The target is an HNH endonuclease from Bacteroidales, possibly a single domain of the full protein. Its site is a mostly helical surface that mixes aromatic and aliphatic side chains with polar and charged ones.

Target sequence: MAKFTGTKDEFIDLFGATLLTNAVKYYTRSIRKAGQCSHCGRQTELQAAHIKDTPGRIDIARDILERHYSTGGDTVEVDMQEFLERFYEAHLPLESHFIPLCDSCHKSYDIGAVRYRRPAGSNPFGRFGMPQKNRD

The starting binder is a 120-residue nanobody: QVQLVESGGGLVQAGGSLRLSCAASGSFFVPLETGWYRQAPGKQREVVATSILAVNIYYADSVKGRFTISRDNDKNTVDLQMNNLKPEDTADYYCRAELLDLDDGVHDYWGQGTQVTVSS

Co-folded model of the target and the binder:
Amino acid sequence: MAKFTGTKDEFIDLFGATLLTNAVKYYTRSIRKAGQCSHCGRQTELQAAHIKDTPGRIDIARDILERHYSTGGDTVEVDMQEFLERFYEAHLPLESHFIPLCDSCHKSYDIGAVRYRRPAGSNPFGRFGMPQKNRD
Amino acid sequence: QVQLVESGGGLVQAGGSLRLSCAASGSFFVPLETGWYRQAPGKQREVVATSILAVNIYYADSVKGRFTISRDNDKNTVDLQMNNLKPEDTADYYCRAELLDLDDGVHDYWGQGTQVTVSS
């Protein structure tokens, strides 16, 4: 059973750039399929660009630690499976957090050179973020 | 290196029950998706049940209502409870997991299998 005990800062230092980044890549894998870029329309392999002005993965992780694992001090005791379930739920719906963009549009978006414009009524994320297996 | 180890297979009479368990050994990791697959003699491997973070659970039609996938937090295993077993459930049963490793990201692993035989 994977458990962590330490401070919130120690949790983020240990997992933030590794485990949490890889978890978000896993959650967003359906977005990162080949498809139509939400900005330029090019049919290519896409990236899950984080929407500016929404909480990022580190902010979300800190919020979860504070709300559900804080004992009133700086120390937390975390069941990692339970944490990742909460972390996943906090990223839903995926379209509230990510934009499917091609590589060049993603880079331009991150530096503020372009603005995201979502077509009306579209759902760029499709189904829940796992590869489709036998449905039903 | 991570290894998945199945246990709990064996011979059981039709109508009986078995509980399969899948344990992972090795480095620190967190399961993102786990599942059970089976392969009967002369047939292709087929999905039996899958679980994504215990939030999204799928069952093959042939086992719905009879089989239950679950996590045993005390044993740190992913289990398949098989009830009302039928001769057509006879197969090698394989555990599969997509595991999140701290340093190495998400990887796909298979166990070696455990035999289930259901006699009439």
């Amino acid at each position: 059973m994977a458990k962590f005990t330490g401070t919130k800062d120690e949790f983020i230092d240990l997992f933030g750039a590794t485990l949490l980044t890889n978890a978000v890549k896993y959650y967003t894998r359906s977005i990162r399929k080949a498809g139509q870029c939400s900005h330029c329309g090019r049919q290519t392999e896409l990236q899950a660009a984080h929407i500016k002005d929404t909480p990022g993965r580190i902010d979300i992780a800190r919020d979860i630690l504070e709300r559900h694992y804080s004992t009133g001090g700086d120390t937390v005791e975390v069941d990692m499976q339970e944490f990742l379930e909460r972390f996943y739920e906090a990223h839903l719906p995926l379209e509230s957090h990510f934009i499917p963009l091609c590589d060049s549009c993603h880079k331009s978006y991150d530096i503020g050179a372009v603005r995201y414009r979502r077509p009306a009524g579209s759902n760029p994320f499709g189904r829940f973020g796992m590869p489709q297996k036998n449905r039903d | 290196q991570v290894q998945l180890v199945e246990s709990g297979g064996g011979l059981v009479q039709a109508g009986g029950s078995l509980r399969l368990s899948c344990a992972a050994s090795g480095s620190f990791f967190v399961p993102l998706e786990t599942g059970w697959y089976r392969q009967a003699p002369g047939k292709q491997r087929e999905v039996v049940a899958t679980s994504i973070l215990a939030v999204n659970i799928y069952y093959a039609d042939s086992v719905k209502g009879r089989f239950t996938i679950s996590r045993d937090n005390d044993k740190n295993t992913v289990d398949l409870q098989m009830n009302n077993l039928k001769p057509e459930d006879t197969a090698d049963y394989y555990c599969r997991a997509e595991l999140l490793d701290l340093d190495d990201g998400v990887h796909d692993y298979w166990g070696q299998g455990t035999q289930v035989t259901v006699s009439s």

All structures and effects on binding described here are predicted by computation, and none is measured. Numbering is sequential along each chain and follows no antibody scheme. Each round applies swaps to the reference, the best binder so far.

Round 1, Val30Ala/Leu32Arg, is predicted to impair binding. In the starting CDR1, Val30 rests against target Gln81 and Leu84, and Leu32 against target Tyr26. The variant cannot be placed reliably, so its contacts are unknown. Shrinking one nonpolar side chain and charging the other plausibly weakens both footholds.

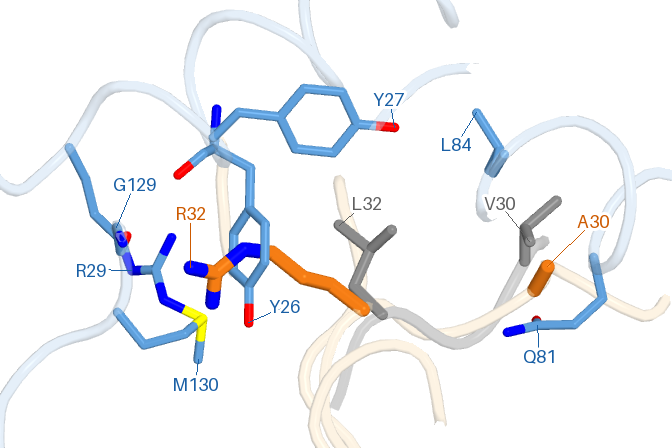
Val30Ala/Leu32Arg laid onto the reference pose near target Tyr26, Gln81 and Leu84, with old side chains gray, new ones orange and target residues blue. Dashes in these pictures mark polar contacts in a single prediction; the description keeps to bonds found in a majority of the models.

Round 2, Ile52Phe/Val55Ile/Asp104Ser, scores far above the starting design and becomes the reference. In CDR2, Ile52 has no lasting contact, whereas Phe52 meets target Tyr26, Tyr27 and Tyr88. Val55 only grazes target Glu89, while Ile55 lies against target Glu85 and Tyr88. CDR3 position 104 has no stable partner either way. The binder shifts, bringing its Phe29 onto target Phe15, Leu19 and Met80 and losing the backbone hydrogen bond from its Pro31 to target Gln81. Fuller packing around the tyrosines is a likely explanation, though no swap is tested alone.

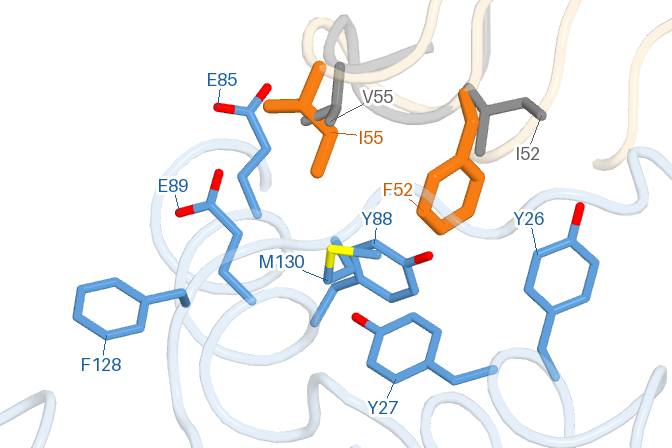
Ile52Phe and Val55Ile beside target Tyr26, Tyr27, Glu85 and Tyr88.

In round 3, Ala54Ser/Asn56Ser is expected to enhance affinity, and both CDR2 swaps are kept. Ser54 retains alanine's backbone hydrogen bond to target Glu85 and adds bonds to target Gln81 and Glu85, a hydroxyl being a natural partner for an amide or carboxylate. Ser56 gives up only the faint touch of Asn56 on target Tyr88 and Gln132.

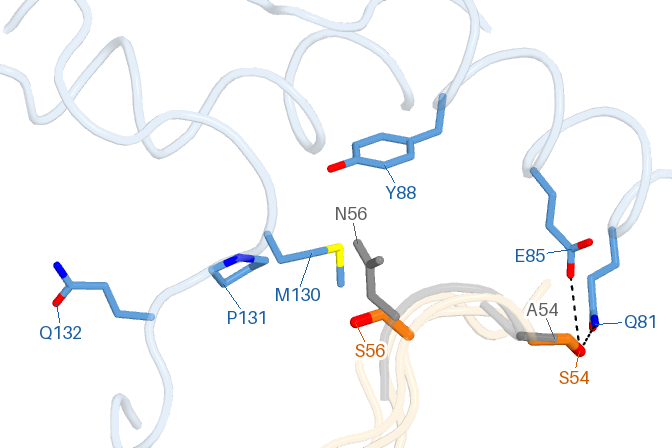
Ala54Ser/Asn56Ser with target Gln81, Glu85, Tyr88 and Gln132.

Round 4 brings Phe29Gln/Leu32Val/Ile55Arg, which is predicted to impair binding severely. Binder Phe29 contacts target Ala2, Phe15, Leu19 and Met80, but glutamine merely brushes Ala2. Val32 still reaches target Tyr26. Arg55 forms a salt bridge with target Glu89 while leaving Glu85 and Tyr88. The new charge pair apparently cannot repay the nonpolar packing lost from two loops.

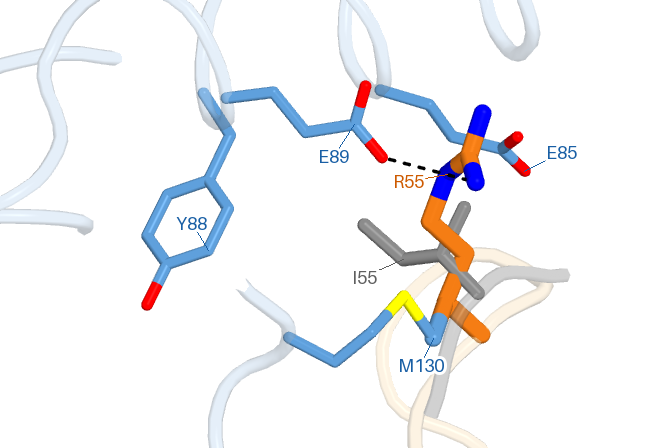
Ile55Arg near target Glu85, Tyr88 and Glu89.

Phe28Gly/Asp103Phe, in round 5, is predicted to improve binding and is carried forward. CDR1 position 28 has no steady contact before or after. In CDR3, Asp103 hardly reaches target Asn22, while Phe103 settles against target Leu14, Phe15 and Thr18. Covering this largely hydrophobic patch probably helps. Elsewhere, binder Glu33 gains a salt bridge to target Arg29, and binder Ser54 loses its bond to target Gln81.

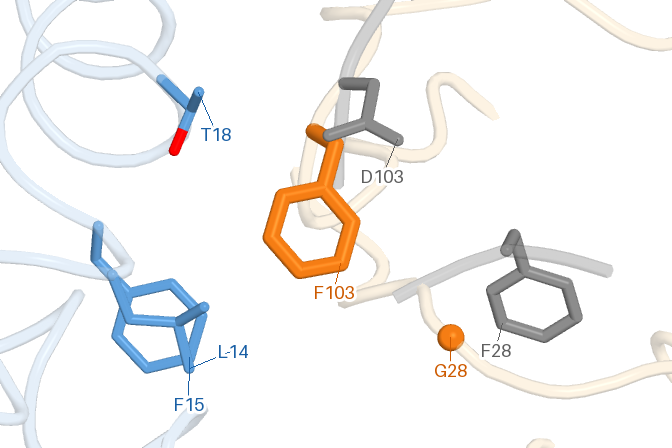
Phe28Gly/Asp103Phe with target Leu14, Phe15 and Thr18.

Round 6, Val30Ala/Leu32Phe, scores far below the reference. No dependable pose emerges to show what becomes of Val30's contacts with target Gln81 and Leu84, or Leu32's with target Tyr26. The alanine shared with round 1 is a suspect, but position 32 changes both times too.

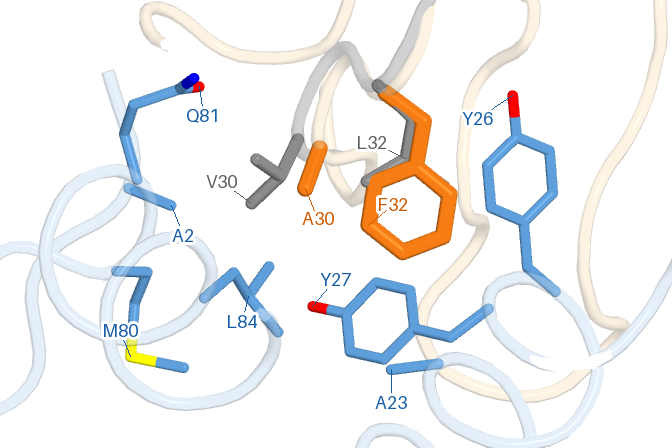
Val30Ala/Leu32Phe laid onto the reference pose near target Tyr26, Tyr27, Gln81 and Leu84.

In round 7, Ile55Thr/Phe103Tyr is expected to reduce affinity sharply. Ile55 spans target Glu85, Tyr88 and Glu89, whereas the smaller threonine just skims Glu89. Tyr103 keeps target Thr18 but loses Leu14 and Phe15. Each swap introduces a hydroxyl where nonpolar packing seems to be preferred.

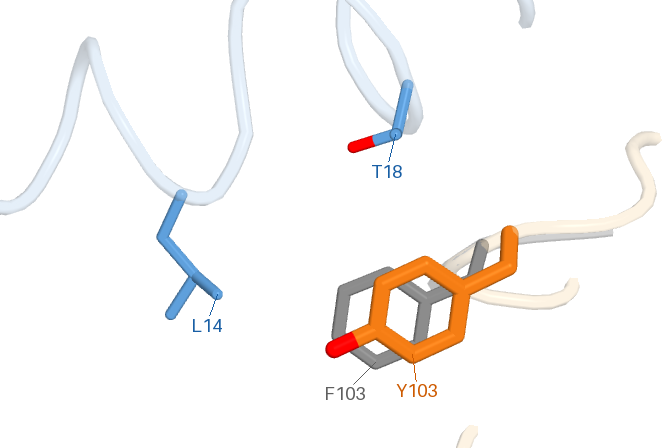
Phe103Tyr near target Leu14 and Thr18, with the old binder laid onto the new pose.

Round 8, Ser54Phe/Phe103Gln, is predicted to impair binding greatly. Ser54's hydrogen bonds to target Glu85 disappear, as does Phe103's packing against target Leu14, Phe15 and Thr18, and neither replacement finds a stable partner. The pose moves, taking binder Phe52 off target Tyr88. Placing a ring at a polar spot and an amide at an oily one likely mismatches both.

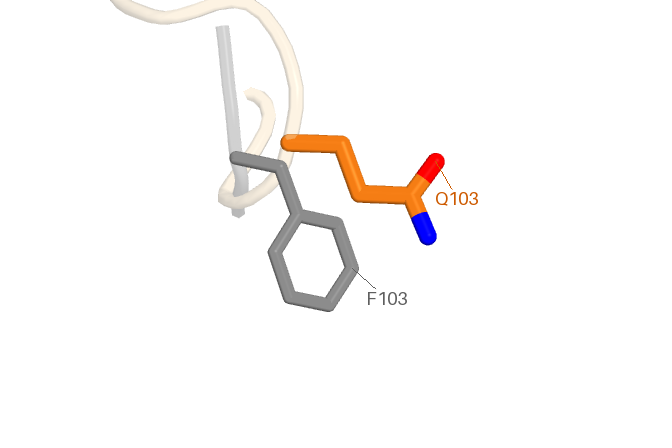
Phe103Gln, with no target residue near enough to be drawn.

With Ile55Asn/Phe103His, round 9 scores far below the reference. Asn55 loses isoleucine's hold on target Glu85, Tyr88 and Glu89, and His103 retains only a glancing contact with target Thr18. The binder repositions, and its Phe52 leaves the target tyrosines. As in round 7, greater polarity at these positions appears costly.

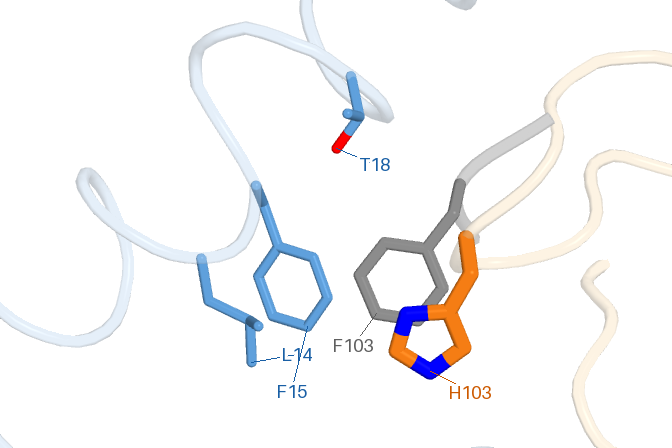
Phe103His beside target Leu14, Phe15 and Thr18.

Round 10 tries Val30Ala/Leu100Phe, which is expected to reduce affinity substantially. In the reference, CDR3's Leu100 nestles among target Leu19, Asn22, Ala23 and Leu84, the last of which binder Val30 also touches. The variant has no trustworthy pose. A rigid ring may crowd this space, but the recurring alanine could equally be responsible.

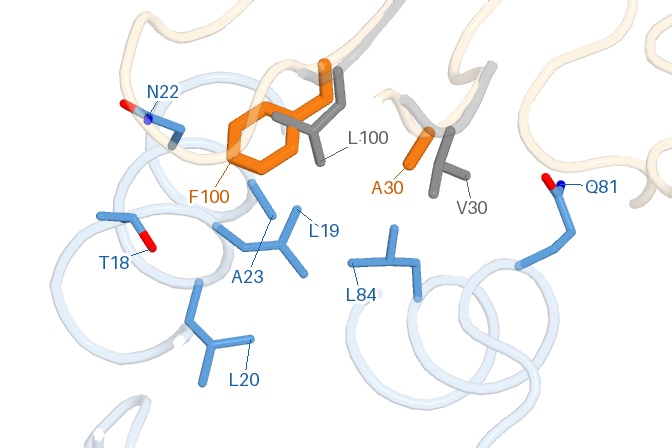
Val30Ala/Leu100Phe laid onto the reference pose near target Leu19, Asn22, Ala23, Gln81 and Leu84.

Glu98Arg/Val106Trp, in round 11, is predicted to impair binding. Both CDR3 positions stay on target Tyr26, with Arg98 still hydrogen bonding to it and Trp106 also reaching target Lys25. However, Arg98 puts a positive charge near target Arg29, which loses its salt bridge with binder Glu33. Repulsion may outweigh the extra packing.

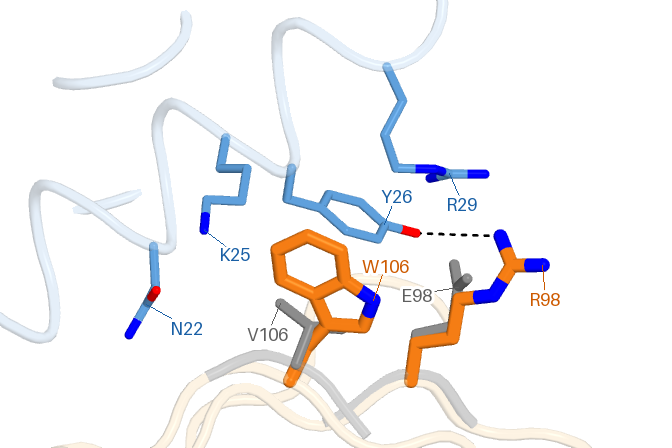
Glu98Arg/Val106Trp with target Asn22, Lys25, Tyr26 and Arg29.

Round 12, Glu33Asp/Phe52Val, scores below the reference. Asp33 lacks glutamate's salt bridge to target Arg29, and Val52 lacks the ring's packing among target Tyr26, Tyr27 and Tyr88. Each only grazes Tyr26, suggesting that the shorter side chains have too little reach.

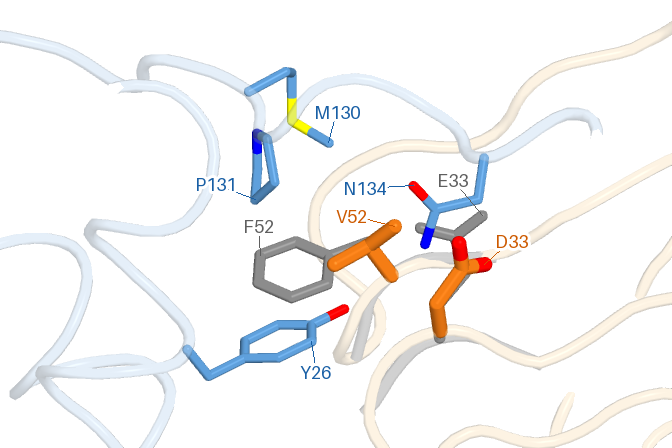
Glu33Asp/Phe52Val near target Tyr26, Met130 and Pro131, with the old binder laid onto the new pose.

In round 13, Leu53Tyr/Leu100Tyr/Phe103Trp is predicted to impair binding heavily. Beforehand, Leu53 touches target Glu85, Leu100 sits by target Leu19 and Ala23, and Phe103 covers the patch around target Phe15. All three grow, so crowding is possible, but the variant's placement is too uncertain to show a cause.

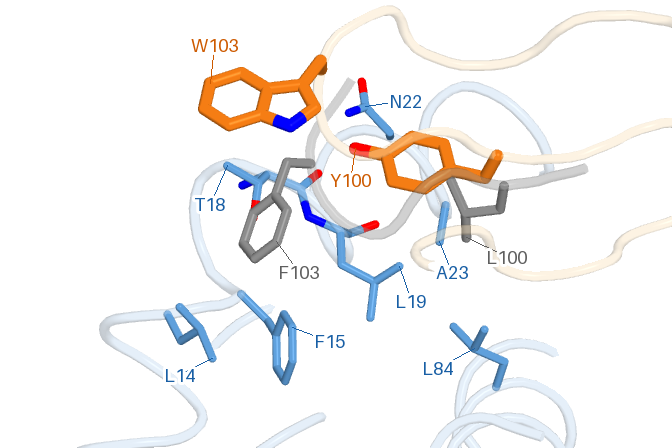
Leu100Tyr and Phe103Trp laid onto the reference pose near target Leu14, Phe15, Leu19 and Ala23.

Round 14, Phe52Leu/Val106Leu, is expected to reduce affinity greatly. Leu52 keeps target Tyr26 and Tyr88 but misses Tyr27, while Leu106 meets target Tyr26 as valine does. Binder Leu100 leaves target Leu84, and target Arg135 pairs with binder Glu33 but lies near the like-charged binder Arg96. Losing the aromatic ring may matter, though these changes do not fully explain so large a drop.

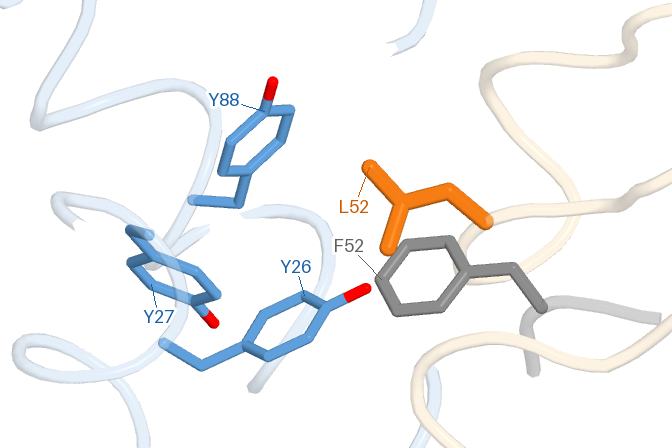
Phe52Leu among target Tyr26, Tyr27 and Tyr88.

Round 15, Ile55Leu/His107Tyr, scores above the reference and replaces it. Leu55 touches target Glu85, Tyr88 and Glu89 just as isoleucine does, and CDR3 position 107 makes no lasting contact in either form. Binder Ser54 regains its hydrogen bond to target Gln81, and binder Leu102 reaches target Ala2. A subtle adjustment of fit is possible, but the swapped residues' own contacts do not explain the gain.

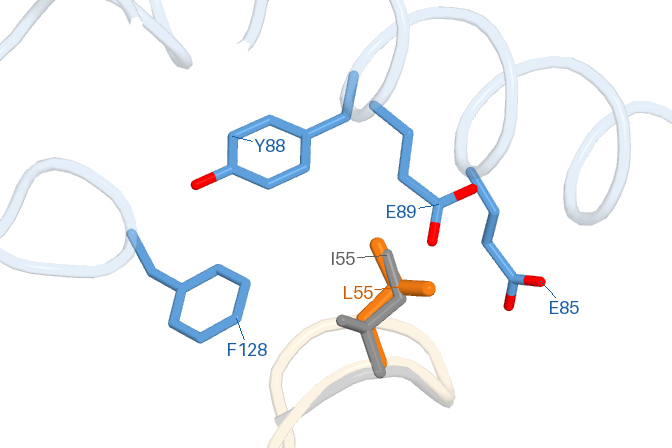
Ile55Leu near target Glu85, Tyr88, Glu89 and Phe128, with the old binder laid onto the new pose.

In round 16, Leu55Gln/Gly105Met is predicted to impair binding severely. Leu55 lies along target Glu85, Tyr88 and Glu89, and CDR3's Gly105 brushes target Asn22, while the variant yields no reliable pose. Polarity at position 55, or added bulk and reduced flexibility at 105, could be the cause.

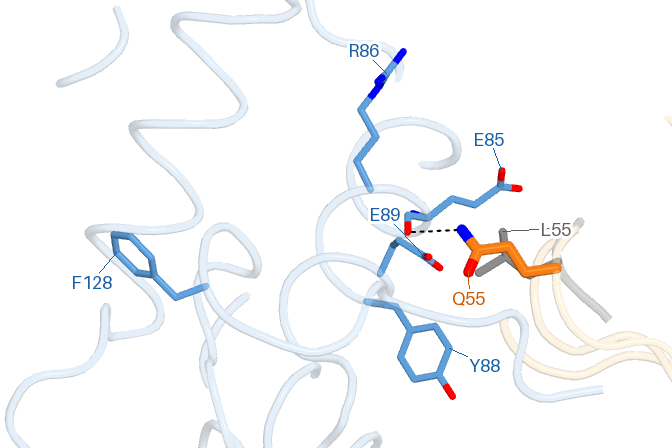
Leu55Gln with target Glu85, Tyr88 and Glu89.

The best design overall comes from round 15 and scores far above the start, with a confidently predicted interface. It carries Phe28Gly/Ile52Phe/Ala54Ser/Val55Leu/Asn56Ser/Asp103Phe/Asp104Ser/His107Tyr.

Final sequence: QVQLVESGGGLVQAGGSLRLSCAASGSGFVPLETGWYRQAPGKQREVVATSFLSLSIYYADSVKGRFTISRDNDKNTVDLQMNNLKPEDTADYYCRAELLDLFSGVYDYWGQGTQVTVSS

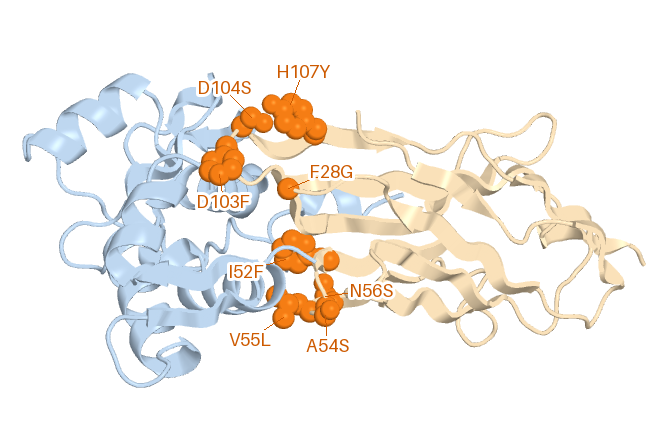
The whole final complex, with the target pale blue, the binder pale orange and side chains that differ from the start as orange spheres.

Because swaps always come in groups, the preference at each position is an inference. The predictions favor closely fitted hydrophobic contacts from CDR2 and CDR3: phenylalanine at binder position 52 among target Tyr26, Tyr27, Tyr88 and Phe128, leucine or isoleucine at 55 along target Glu85, Tyr88 and Glu89, and phenylalanine at 103 on target Leu14, Phe15 and Thr18. They also favor serine at binder position 54, hydrogen bonding to target Gln81 and Glu85. Among the binder's original residues, they support keeping Val30 and Leu100 against target Leu84, Leu32 and Val106 against target Tyr26, and the acidic Glu33 and Glu98.

The variants predicted to bind less well suggest what to avoid in the binder: alanine at 30, smaller aliphatic side chains at 52, polar replacements at 29, 55 or 103, aromatic bulk at 54 or 100, and positive charge near target Arg29. Even the other aromatic residues tried at binder position 103 appear only in designs that score far below the reference.